# Editing a minibinder against the Corynebacterium arginine repressor

The starting design was a 63-residue minibinder with three helical stretches, and it had no reliably predicted position on its target, the arginine repressor from Corynebacterium.

Target sequence: MIPQSRLARHQKIRDILAAEEIHNQVQLAEALGEFGIEVTQTTLSRDLDEIGARKIKPAGGGKARYVADPETEPDPGGGAELERLRKRIRELAVGLDYSWCFAMLRTAPGGAQYLASFVDRADLPEVVGCTAGDDTIFLLAREPATGKDVYEILRGLRGED

Starting design: MSKRKWRELKKEELVEILEYLIKKAEKPEDREFYIAFLELIEKQEGIYMSESLLEYLRERAKQ

Predicted complex (target, then binder):
Amino acid sequence: MIPQSRLARHQKIRDILAAEEIHNQVQLAEALGEFGIEVTQTTLSRDLDEIGARKIKPAGGGKARYVADPETEPDPGGGAELERLRKRIRELAVGLDYSWCFAMLRTAPGGAQYLASFVDRADLPEVVGCTAGDDTIFLLAREPATGKDVYEILRGLRGED
Amino acid sequence: MSKRKWRELKKEELVEILEYLIKKAEKPEDREFYIAFLELIEKQEGIYMSESLLEYLRERAKQ
């Protein structure tokens, strides 16, 4: 059983990481303090490990920021996973392409696995699954969809008009 | 362990699965697909794969 205060603290950390650019644990501790939550650095380090936090560099450049592992978050239900994917594609994708039966997303180094987690959770019917390296995600199209079809879906999510 | 949707796989493991599928493929288009997939993953370092893609490959390998 997880104590309610720990669960609430973890959720607040996730909320802060989603809303603010947090680059180190000192900033995170200060942000938590603004909500009346005081934690030691040891506790905060443990909290970050438990929610699977890691640093990801944004597509537009700038300092890497902490993000929580999407697999440790509750399932939001109701199709909200697609909106999470849309937001992360806009934040992290530096390139899109396709070839054959594959679509491709590119990120800054170290970002591909994180973005791919949102692709997986979105469970797009046109996508069999995906694989990610350091900066590249390949998405296998599910027949009759083609790599181009999946690419067009990703373009739409990124907002290219 | 069964709840994870992602796992890091060594390239060698993916290569072995795909080489087996290439060898078993009865239709030329299936063989060409597995070869293209193999070439794609050779370009990557540190391969992470969704469970759905792993299940897809395993199902193809059964038949």

All structures and binding changes here came from computation, not from observation. Each trial edited the best design so far, the incumbent. Edited positions belong to the binder, and the residues they touched belong to the target.

## Trial 1

Leucine went in place of Phe37 in helix 2, and phenylalanine in place of Tyr48 in the following loop. Neither old residue had assignable contacts. The predicted verdict was beneficial, and this became the incumbent.

Leu37 lay against Thr131. Phe48 packed on Gln113, while its backbone hydrogen-bonded to Thr131 and to the backbone of Ala132. Pairing with that target strand probably helped seat the binder, though neither edit could be credited alone.

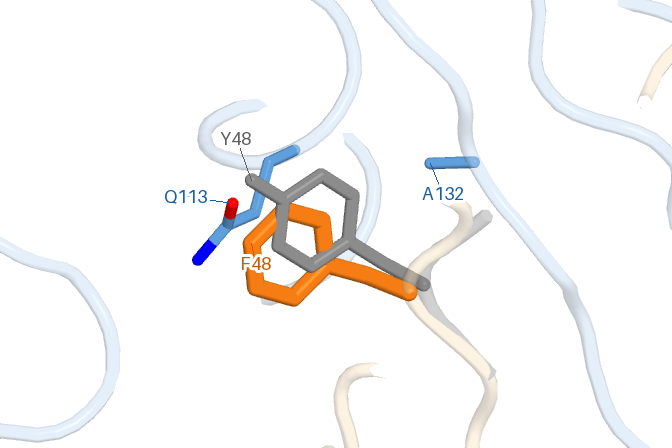
Phenylalanine in place of Tyr48 near target Gln113 and Ala132, with the old side chain gray, the new one orange and target residues blue. Dashes in these pictures mark polar contacts in a single prediction; a bond that most other predictions lack is treated as absent in the text.

## Trial 2

Alanine went in place of Phe33, which touched Cys101, Phe102 and Leu140, and glutamate in place of Ala36, which touched Phe102 and Phe138. Predicted affinity fell, and the incumbent stayed.

The binder no longer docked convincingly. Stripping a large side chain from that hydrophobic patch was a plausible cause, although the new charge may have contributed.

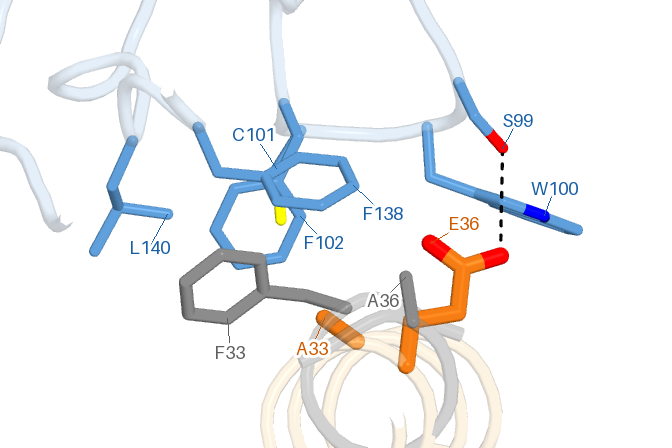
Alanine in place of Phe33 and glutamate in place of Ala36, near target Cys101, Phe102, Phe138 and Leu140.

## Trial 3

Aspartate went in place of Glu13, which had no regular contact, and phenylalanine in place of Leu40, which rested on Thr136 and Phe138. Modelled binding came out stronger, and both edits were kept.

Phe40 retained those partners and reached Thr131 and Ala132, while binder Leu37 left Thr131. Asp13 stayed off the target, so the broader ring was the likelier source of the gain.

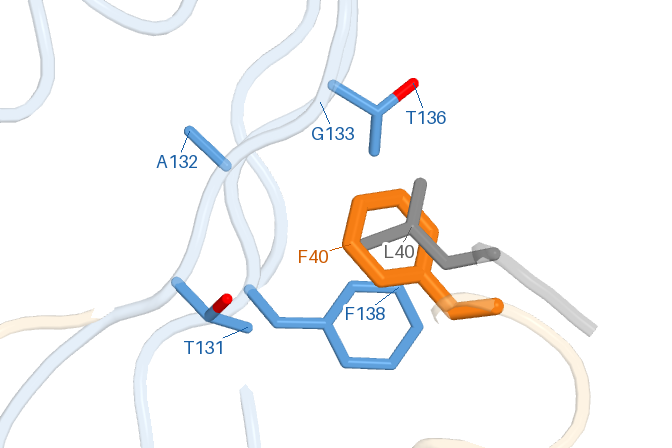
Phenylalanine in place of Leu40, with target Thr131, Ala132, Thr136 and Phe138.

## Trial 4

Serine went in place of Met1, which was off the interface, and valine in place of Trp6, which packed on Ala116, Asp120 and Cys130. The edits were predicted to be inconsequential and were not kept.

Neither new residue held a contact, suggesting that the tryptophan's packing had been worth little.

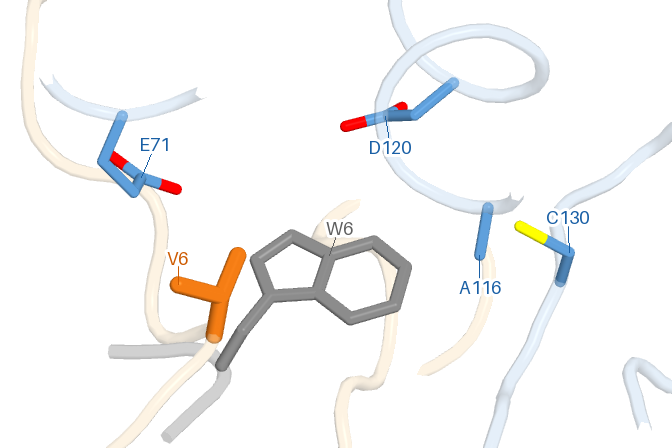
Valine in place of Trp6, with target Ala116, Asp120 and Cys130.

## Trial 5

This variant had histidine in place of Trp6, aspartate in place of Phe40, tyrosine in place of Gly46 and threonine in place of Ser52. Trp6 and Phe40 sat as before, Gly46 grazed Gln113, Ala132 and Gly133, and Ser52 hydrogen-bonded to the Val128 backbone. Expected affinity fell sharply, and the edits were dropped.

No dependable pose remained. A carboxylate against Phe138 would be costly to bury, but any of the four edits could have contributed.

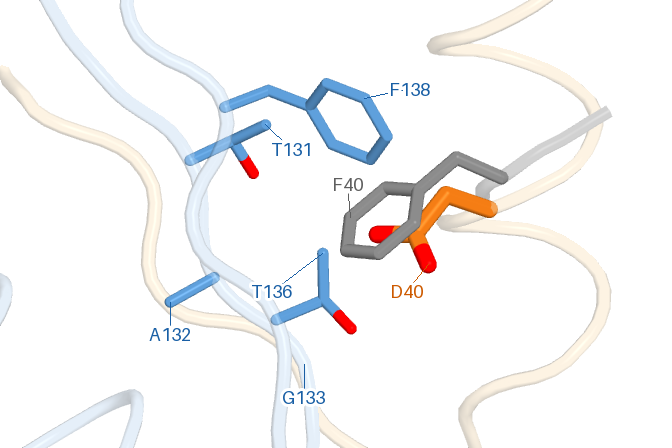
Aspartate in place of Phe40, with target Thr131, Ala132, Thr136 and Phe138.

## Trial 6

Glycine went in place of Ser2, which had no lasting contact, and asparagine in place of Ile47, which only brushed Gln113, Thr131 and Ala132. Computed binding came out far weaker, so the incumbent stood.

The placement became uncertain, which such faint contacts did not explain. Perhaps Ile47 supported the shape of the binder's loop.

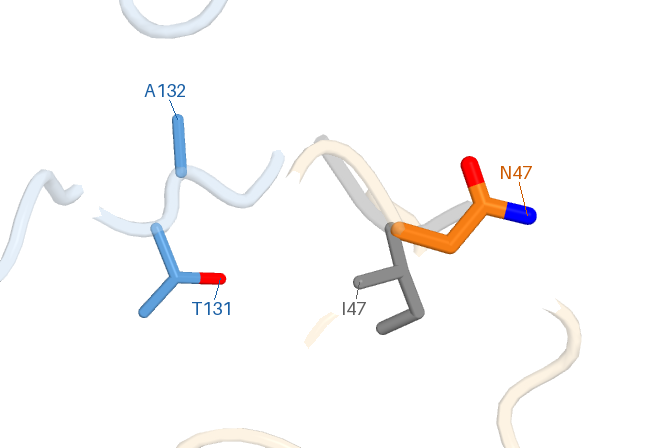
Asparagine in place of Ile47, near target Thr131 and Ala132.

## Trial 7

Glutamine went in place of Phe40, the ring over Thr136 and Phe138, and phenylalanine in place of Leu53, which packed from helix 3 on Gly129, Cys130, Thr131 and Leu140. The predicted verdict was strongly detrimental, and neither edit was kept.

The model could not settle the binder. Added polarity at 40, added bulk at 53, or both may have spoiled the fit against the target's sheet.

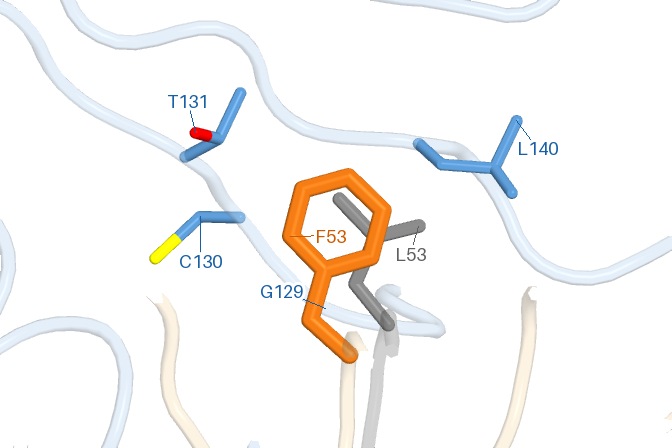
Phenylalanine in place of Leu53, overlaid on the earlier pose with target Gly129, Cys130, Thr131 and Leu140.

## Trial 8

Here isoleucine stood in place of Trp6, glutamine in place of Phe48, serine in place of Met49 and glutamine in place of Leu53. Trp6 and Phe48 had both touched Ala116, and Met49 and Leu53 had both touched Thr131. Predicted affinity dropped steeply, and the variant was discarded.

It had no trustworthy pose. Three nonpolar interface residues had turned polar together, probably removing too much hydrophobic packing.

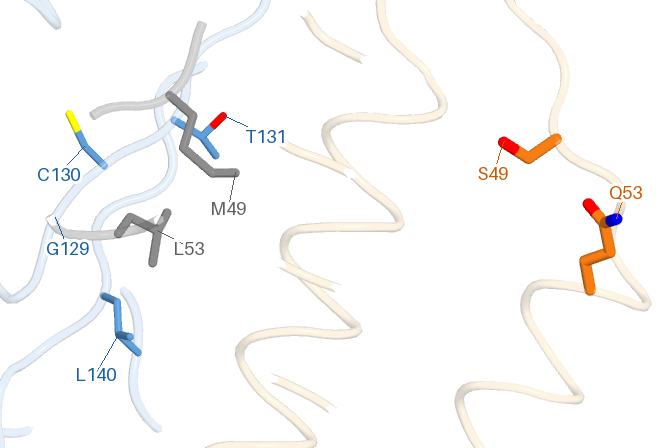
Glutamine in place of Leu53 and serine in place of Met49, overlaid on the earlier pose with target Gly129, Cys130, Thr131 and Leu140.

## Trial 9

Leucine went in place of Phe33, on the patch around Phe102, and serine in place of Phe48, which packed on Gln113 and Ala116. Modelled binding came out about equal, and the incumbent stayed.

Leu33 touched Trp100 and Leu140, while binder Leu37 picked up Phe102. Ser48 hydrogen-bonded to Gln113 and kept both backbone bonds to the strand. Position 48 apparently worked largely through its main chain.

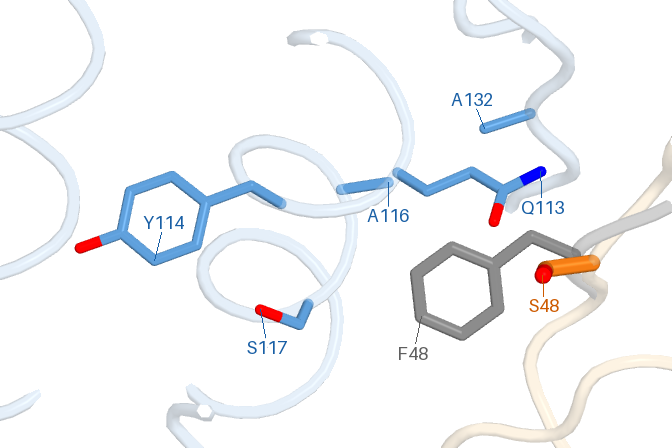
Serine in place of Phe48, with target Gln113, Ala116 and Ala132.

## Trial 10

The edits were threonine in place of Ser2, arginine in place of Lys27, leucine in place of Met49 and alanine in place of Ser50. Ser2 was off the target, Lys27 skimmed Glu143, Met49 packed on Thr131, and Ser50 bonded to the Cys130 backbone through both main chain and side chain. The set was predicted to be very detrimental and was dropped.

The docking became unreliable. Alanine cannot supply serine's hydroxyl bond, a reasonable suspect, though it was not tested alone.

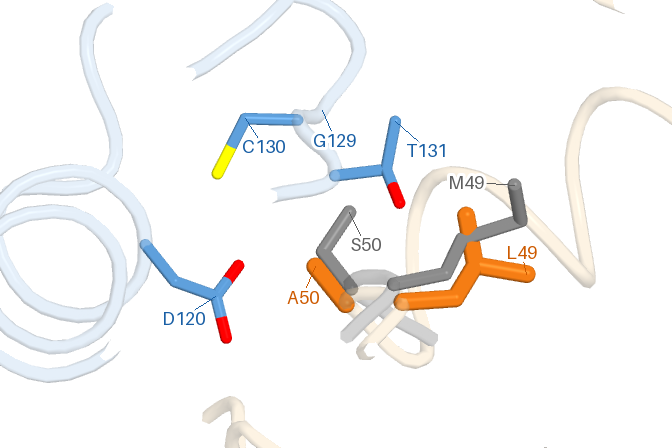
Alanine in place of Ser50 and leucine in place of Met49, near target Asp120, Cys130 and Thr131.

## Trial 11

Tryptophan went in place of Phe48, beside Gln113 and Ala116, and valine in place of Leu53, which spanned Gly129 to Thr131 and Leu140. Expected affinity fell, leaving the incumbent unchanged.

Trp48 lost Ala116 and the backbone bond to Thr131, and Val53 reached only Gly129 and Cys130. The indole may have disturbed the strand pairing, and valine seemed too short.

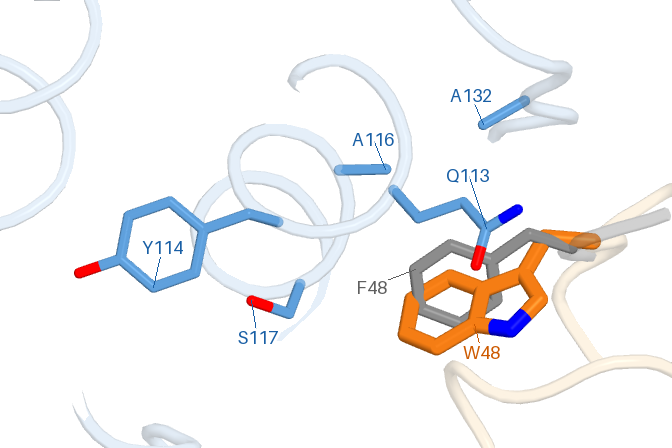
Tryptophan in place of Phe48, with target Gln113, Ala116 and Ala132.

## Trial 12

Isoleucine went in place of Leu14, away from the interface, and methionine in place of Phe33, on Cys101, Phe102 and Leu140. Computed binding came out stronger, giving a new incumbent.

Met33 kept all three partners, and Ile14 stayed off the target. The pose shifted, bringing binder Trp6 to target Gly52, Arg54 and Val67, while a few contacts elsewhere lapsed. Flexible methionine may have fitted the patch more easily, but the contacts did not identify the cause.

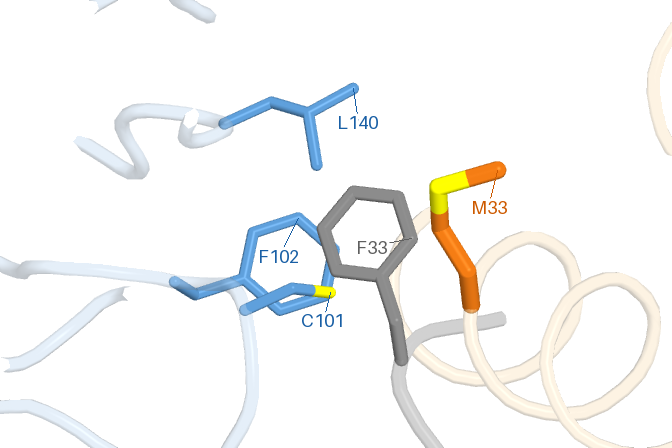
Methionine in place of Phe33, with target Cys101, Phe102 and Leu140.

## Trial 13

Tyrosine went in place of Phe40, on Thr131, Ala132, Thr136 and Phe138, and arginine in place of Met49, on Thr131. The predicted verdict was heavily detrimental, and neither edit survived.

No clear pose emerged. Both edits brought polar groups to places held by nonpolar ones, and either could have been responsible.

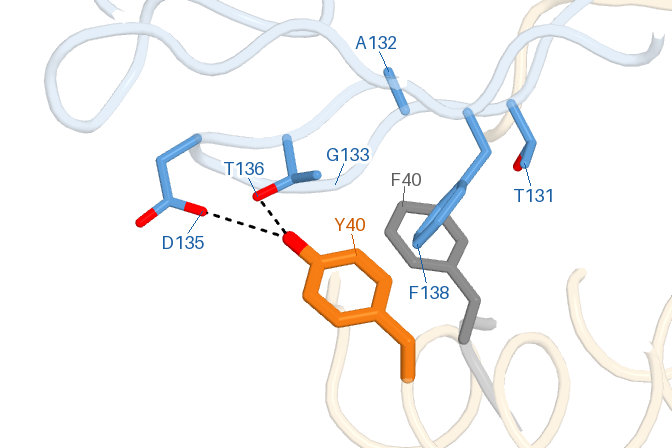
Tyrosine in place of Phe40, with target Thr131, Ala132, Thr136 and Phe138.

## Trial 14

This variant had serine in place of Met1, valine in place of Trp6, methionine in place of Ala36 and phenylalanine in place of Tyr56. Met1 was free, while Trp6 touched a broad surface including Arg54, Val67 and Tyr114. Ala36 touched Phe102, and Tyr56 touched Val128 and Leu140. Predicted affinity rose, and all four edits were carried forward.

Ser1 and Val6 held no contacts, and binder Arg7 lost a salt bridge to Glu71. Met36 added Trp100, and Phe56 kept its hydrophobic partners without the hydroxyl. Since the first two edits had been neutral in trial 4, the latter two were the likelier contributors, although the pose had since moved.

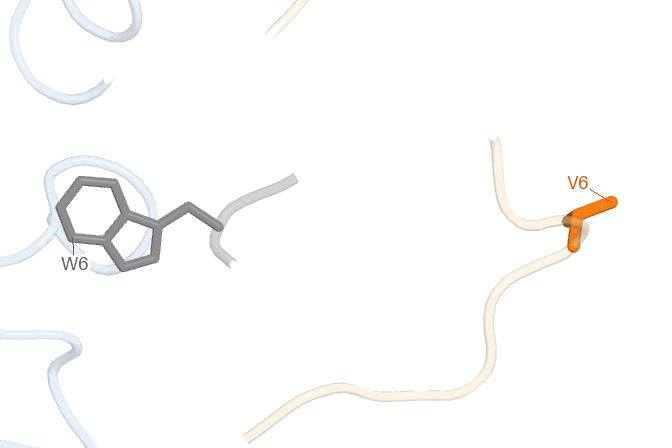
Valine in place of Trp6, with the old binder overlaid on the new pose and no target residue near enough to draw.

## Trial 15

Asparagine went in place of Ser2 and histidine in place of Arg4, neither of which touched the target consistently. Modelled binding came out about level, so the incumbent remained.

His4 bonded to the Asp120 backbone and packed on Asp123, but binder Phe48 lost Ala116 and Asp120, and binder Gly46 lost its bond to Gln113. Gains and losses may have cancelled.

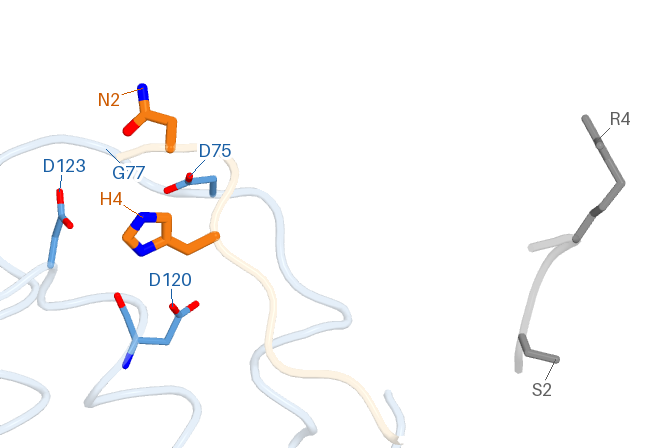
Histidine in place of Arg4 and asparagine in place of Ser2, with the old binder overlaid on the new pose near target Asp120 and Asp123.

## Trial 16

Isoleucine went in place of Leu37, now on Phe102, and valine in place of Phe40, still over Thr136 and Phe138. The pair was predicted to be severely detrimental and was not kept.

The binder lost its defined position. Both newcomers are beta-branched and less suited to a helix, and valine probably could not cover the ring's footprint.

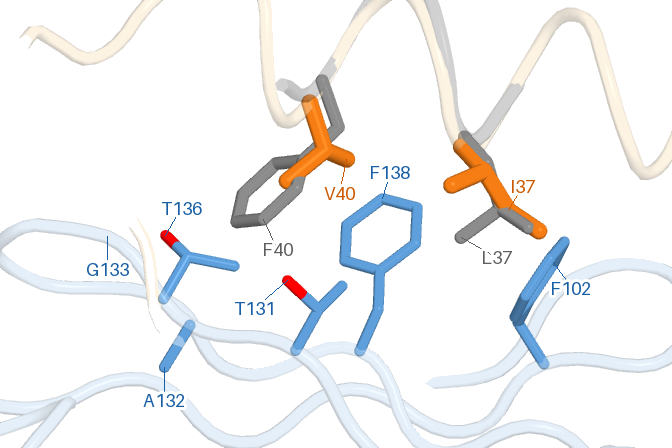
Valine in place of Phe40 and isoleucine in place of Leu37, overlaid on the earlier pose with target Phe102, Thr131, Thr136 and Phe138.

## Trial 17

Histidine went in place of Phe40, with its four packing partners, and asparagine in place of Ser50, which touched Asp120 and bonded to Cys130. Expected affinity fell a long way, and the incumbent held.

His40 kept Thr136 and Phe138 but lost Thr131 and Ala132. Asn50 retained the Cys130 bonds and added one to Asp120, while binder Ser52 lost its bond to Val128. The smaller, more polar ring was a likely liability, though asparagine may also have unsettled the loop.

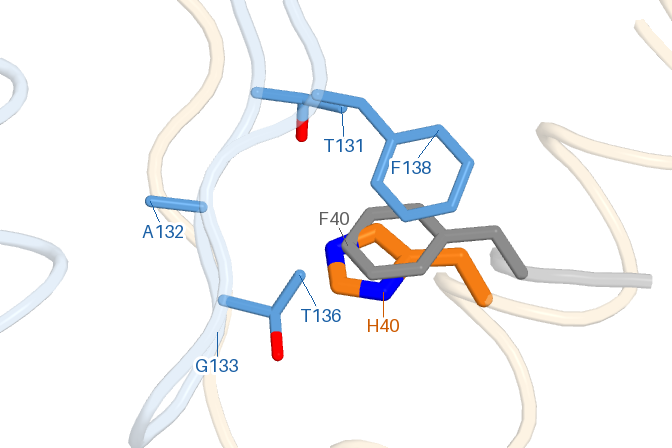
Histidine in place of Phe40, with target Thr131, Ala132, Thr136 and Phe138.

## Trial 18

Tyrosine went in place of Phe40 and phenylalanine in place of Leu53. Both old residues touched Thr131, with Phe40 also on Phe138 and Leu53 on Leu140. Computed binding came out much weaker, and both edits were dropped.

Tyr40 hydrogen-bonded to the backbones of Gly133, Asp134 and Thr136 but left Thr131 and Ala132. Phe53 added Phe102, while binder Met33 lost Leu140. The new contacts apparently did not repay the disturbed packing.

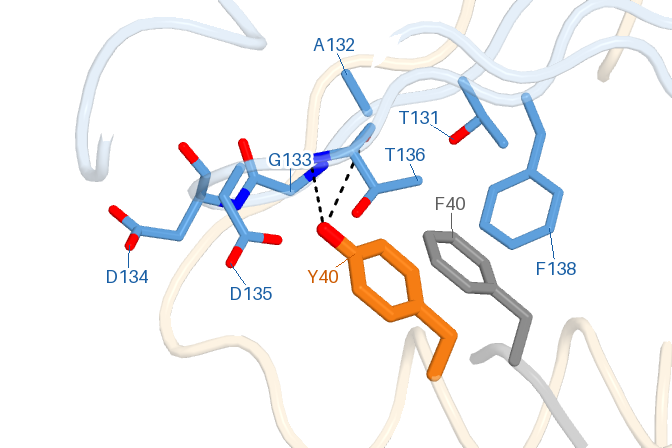
Tyrosine in place of Phe40, with target Thr131, Gly133, Asp134, Thr136 and Phe138.

## Trial 19

The edits were histidine in place of Ser1, isoleucine in place of Glu32, glutamate in place of Met36 and valine in place of Phe48. Ser1 was free, Glu32 touched Trp100, Met36 touched Trp100 and Phe102, and Phe48 touched Gln113, Ala116 and Asp120. The predicted verdict was inconsequential, and the incumbent stayed.

His1 remained free, and Ile32 and Glu36 kept their predecessors' partners. Val48 packed on Gln113 and Ala132 with its backbone bonds intact. Glutamate's acceptance at 36 suggested that Ala33 had been the greater problem in trial 2.

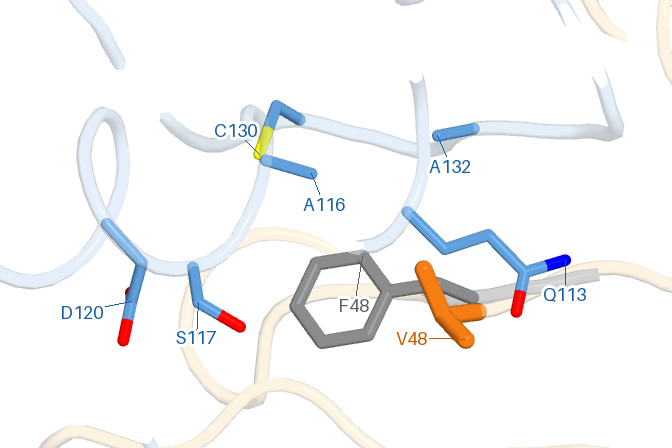
Valine in place of Phe48, with target Gln113, Ala116, Asp120 and Ala132.

## What the target wants

The best design came from trial 14 and carried the edits of trials 1, 3, 12 and 14. It was predicted to bind far better than the start, with a confidently modelled interface.

Final design: SSKRKVRELKKEDIVEILEYLIKKAEKPEDREMYIMLLEFIEKQEGIFMSESLLEFLRERAKQ

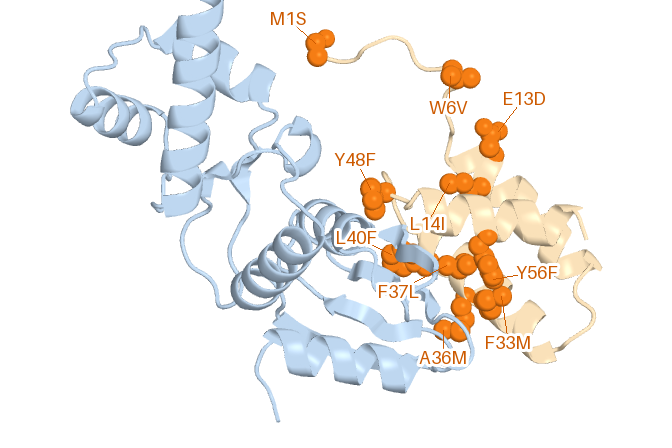
The final complex, with the target pale blue, the binder pale orange and side chains that differ from the start as orange spheres.

The predictions favored hydrophobic cover for the target's sheet. Binder helix 2 supplied Met33 on Cys101, Phe102 and Leu140, Leu37 on Phe102, and Phe40 across Thr131, Ala132, Thr136 and Phe138. Helix 3 added Leu53 over Gly129 to Thr131 and Leu140, and Phe56 on Val128 and Leu140. Position 33 seemed to need a sizeable nonpolar side chain, whereas 32 and 36, beside Trp100, accepted either nonpolar or acidic ones.

They also favored a loop paired with the target's strand. The backbones of binder residues 48 and 50 bonded to Ala132 and Cys130, the Ser50 and Ser52 side chains bonded to the Cys130 and Val128 backbones, and Met49 packed on Thr131. Position 48 accommodated phenylalanine, serine or valine, while the tryptophan variant fared worse. Contacts from the binder's N-terminus appeared dispensable.

The predictions argued against replacing Phe40 with anything smaller or more polar, changing the size or polarity of Leu53, or disturbing Ile47, Met49 and Ser50. Those edits always came with others, so each warning is an inference. Extra hydrogen bonds did not rescue variants that gave up packing on the sheet.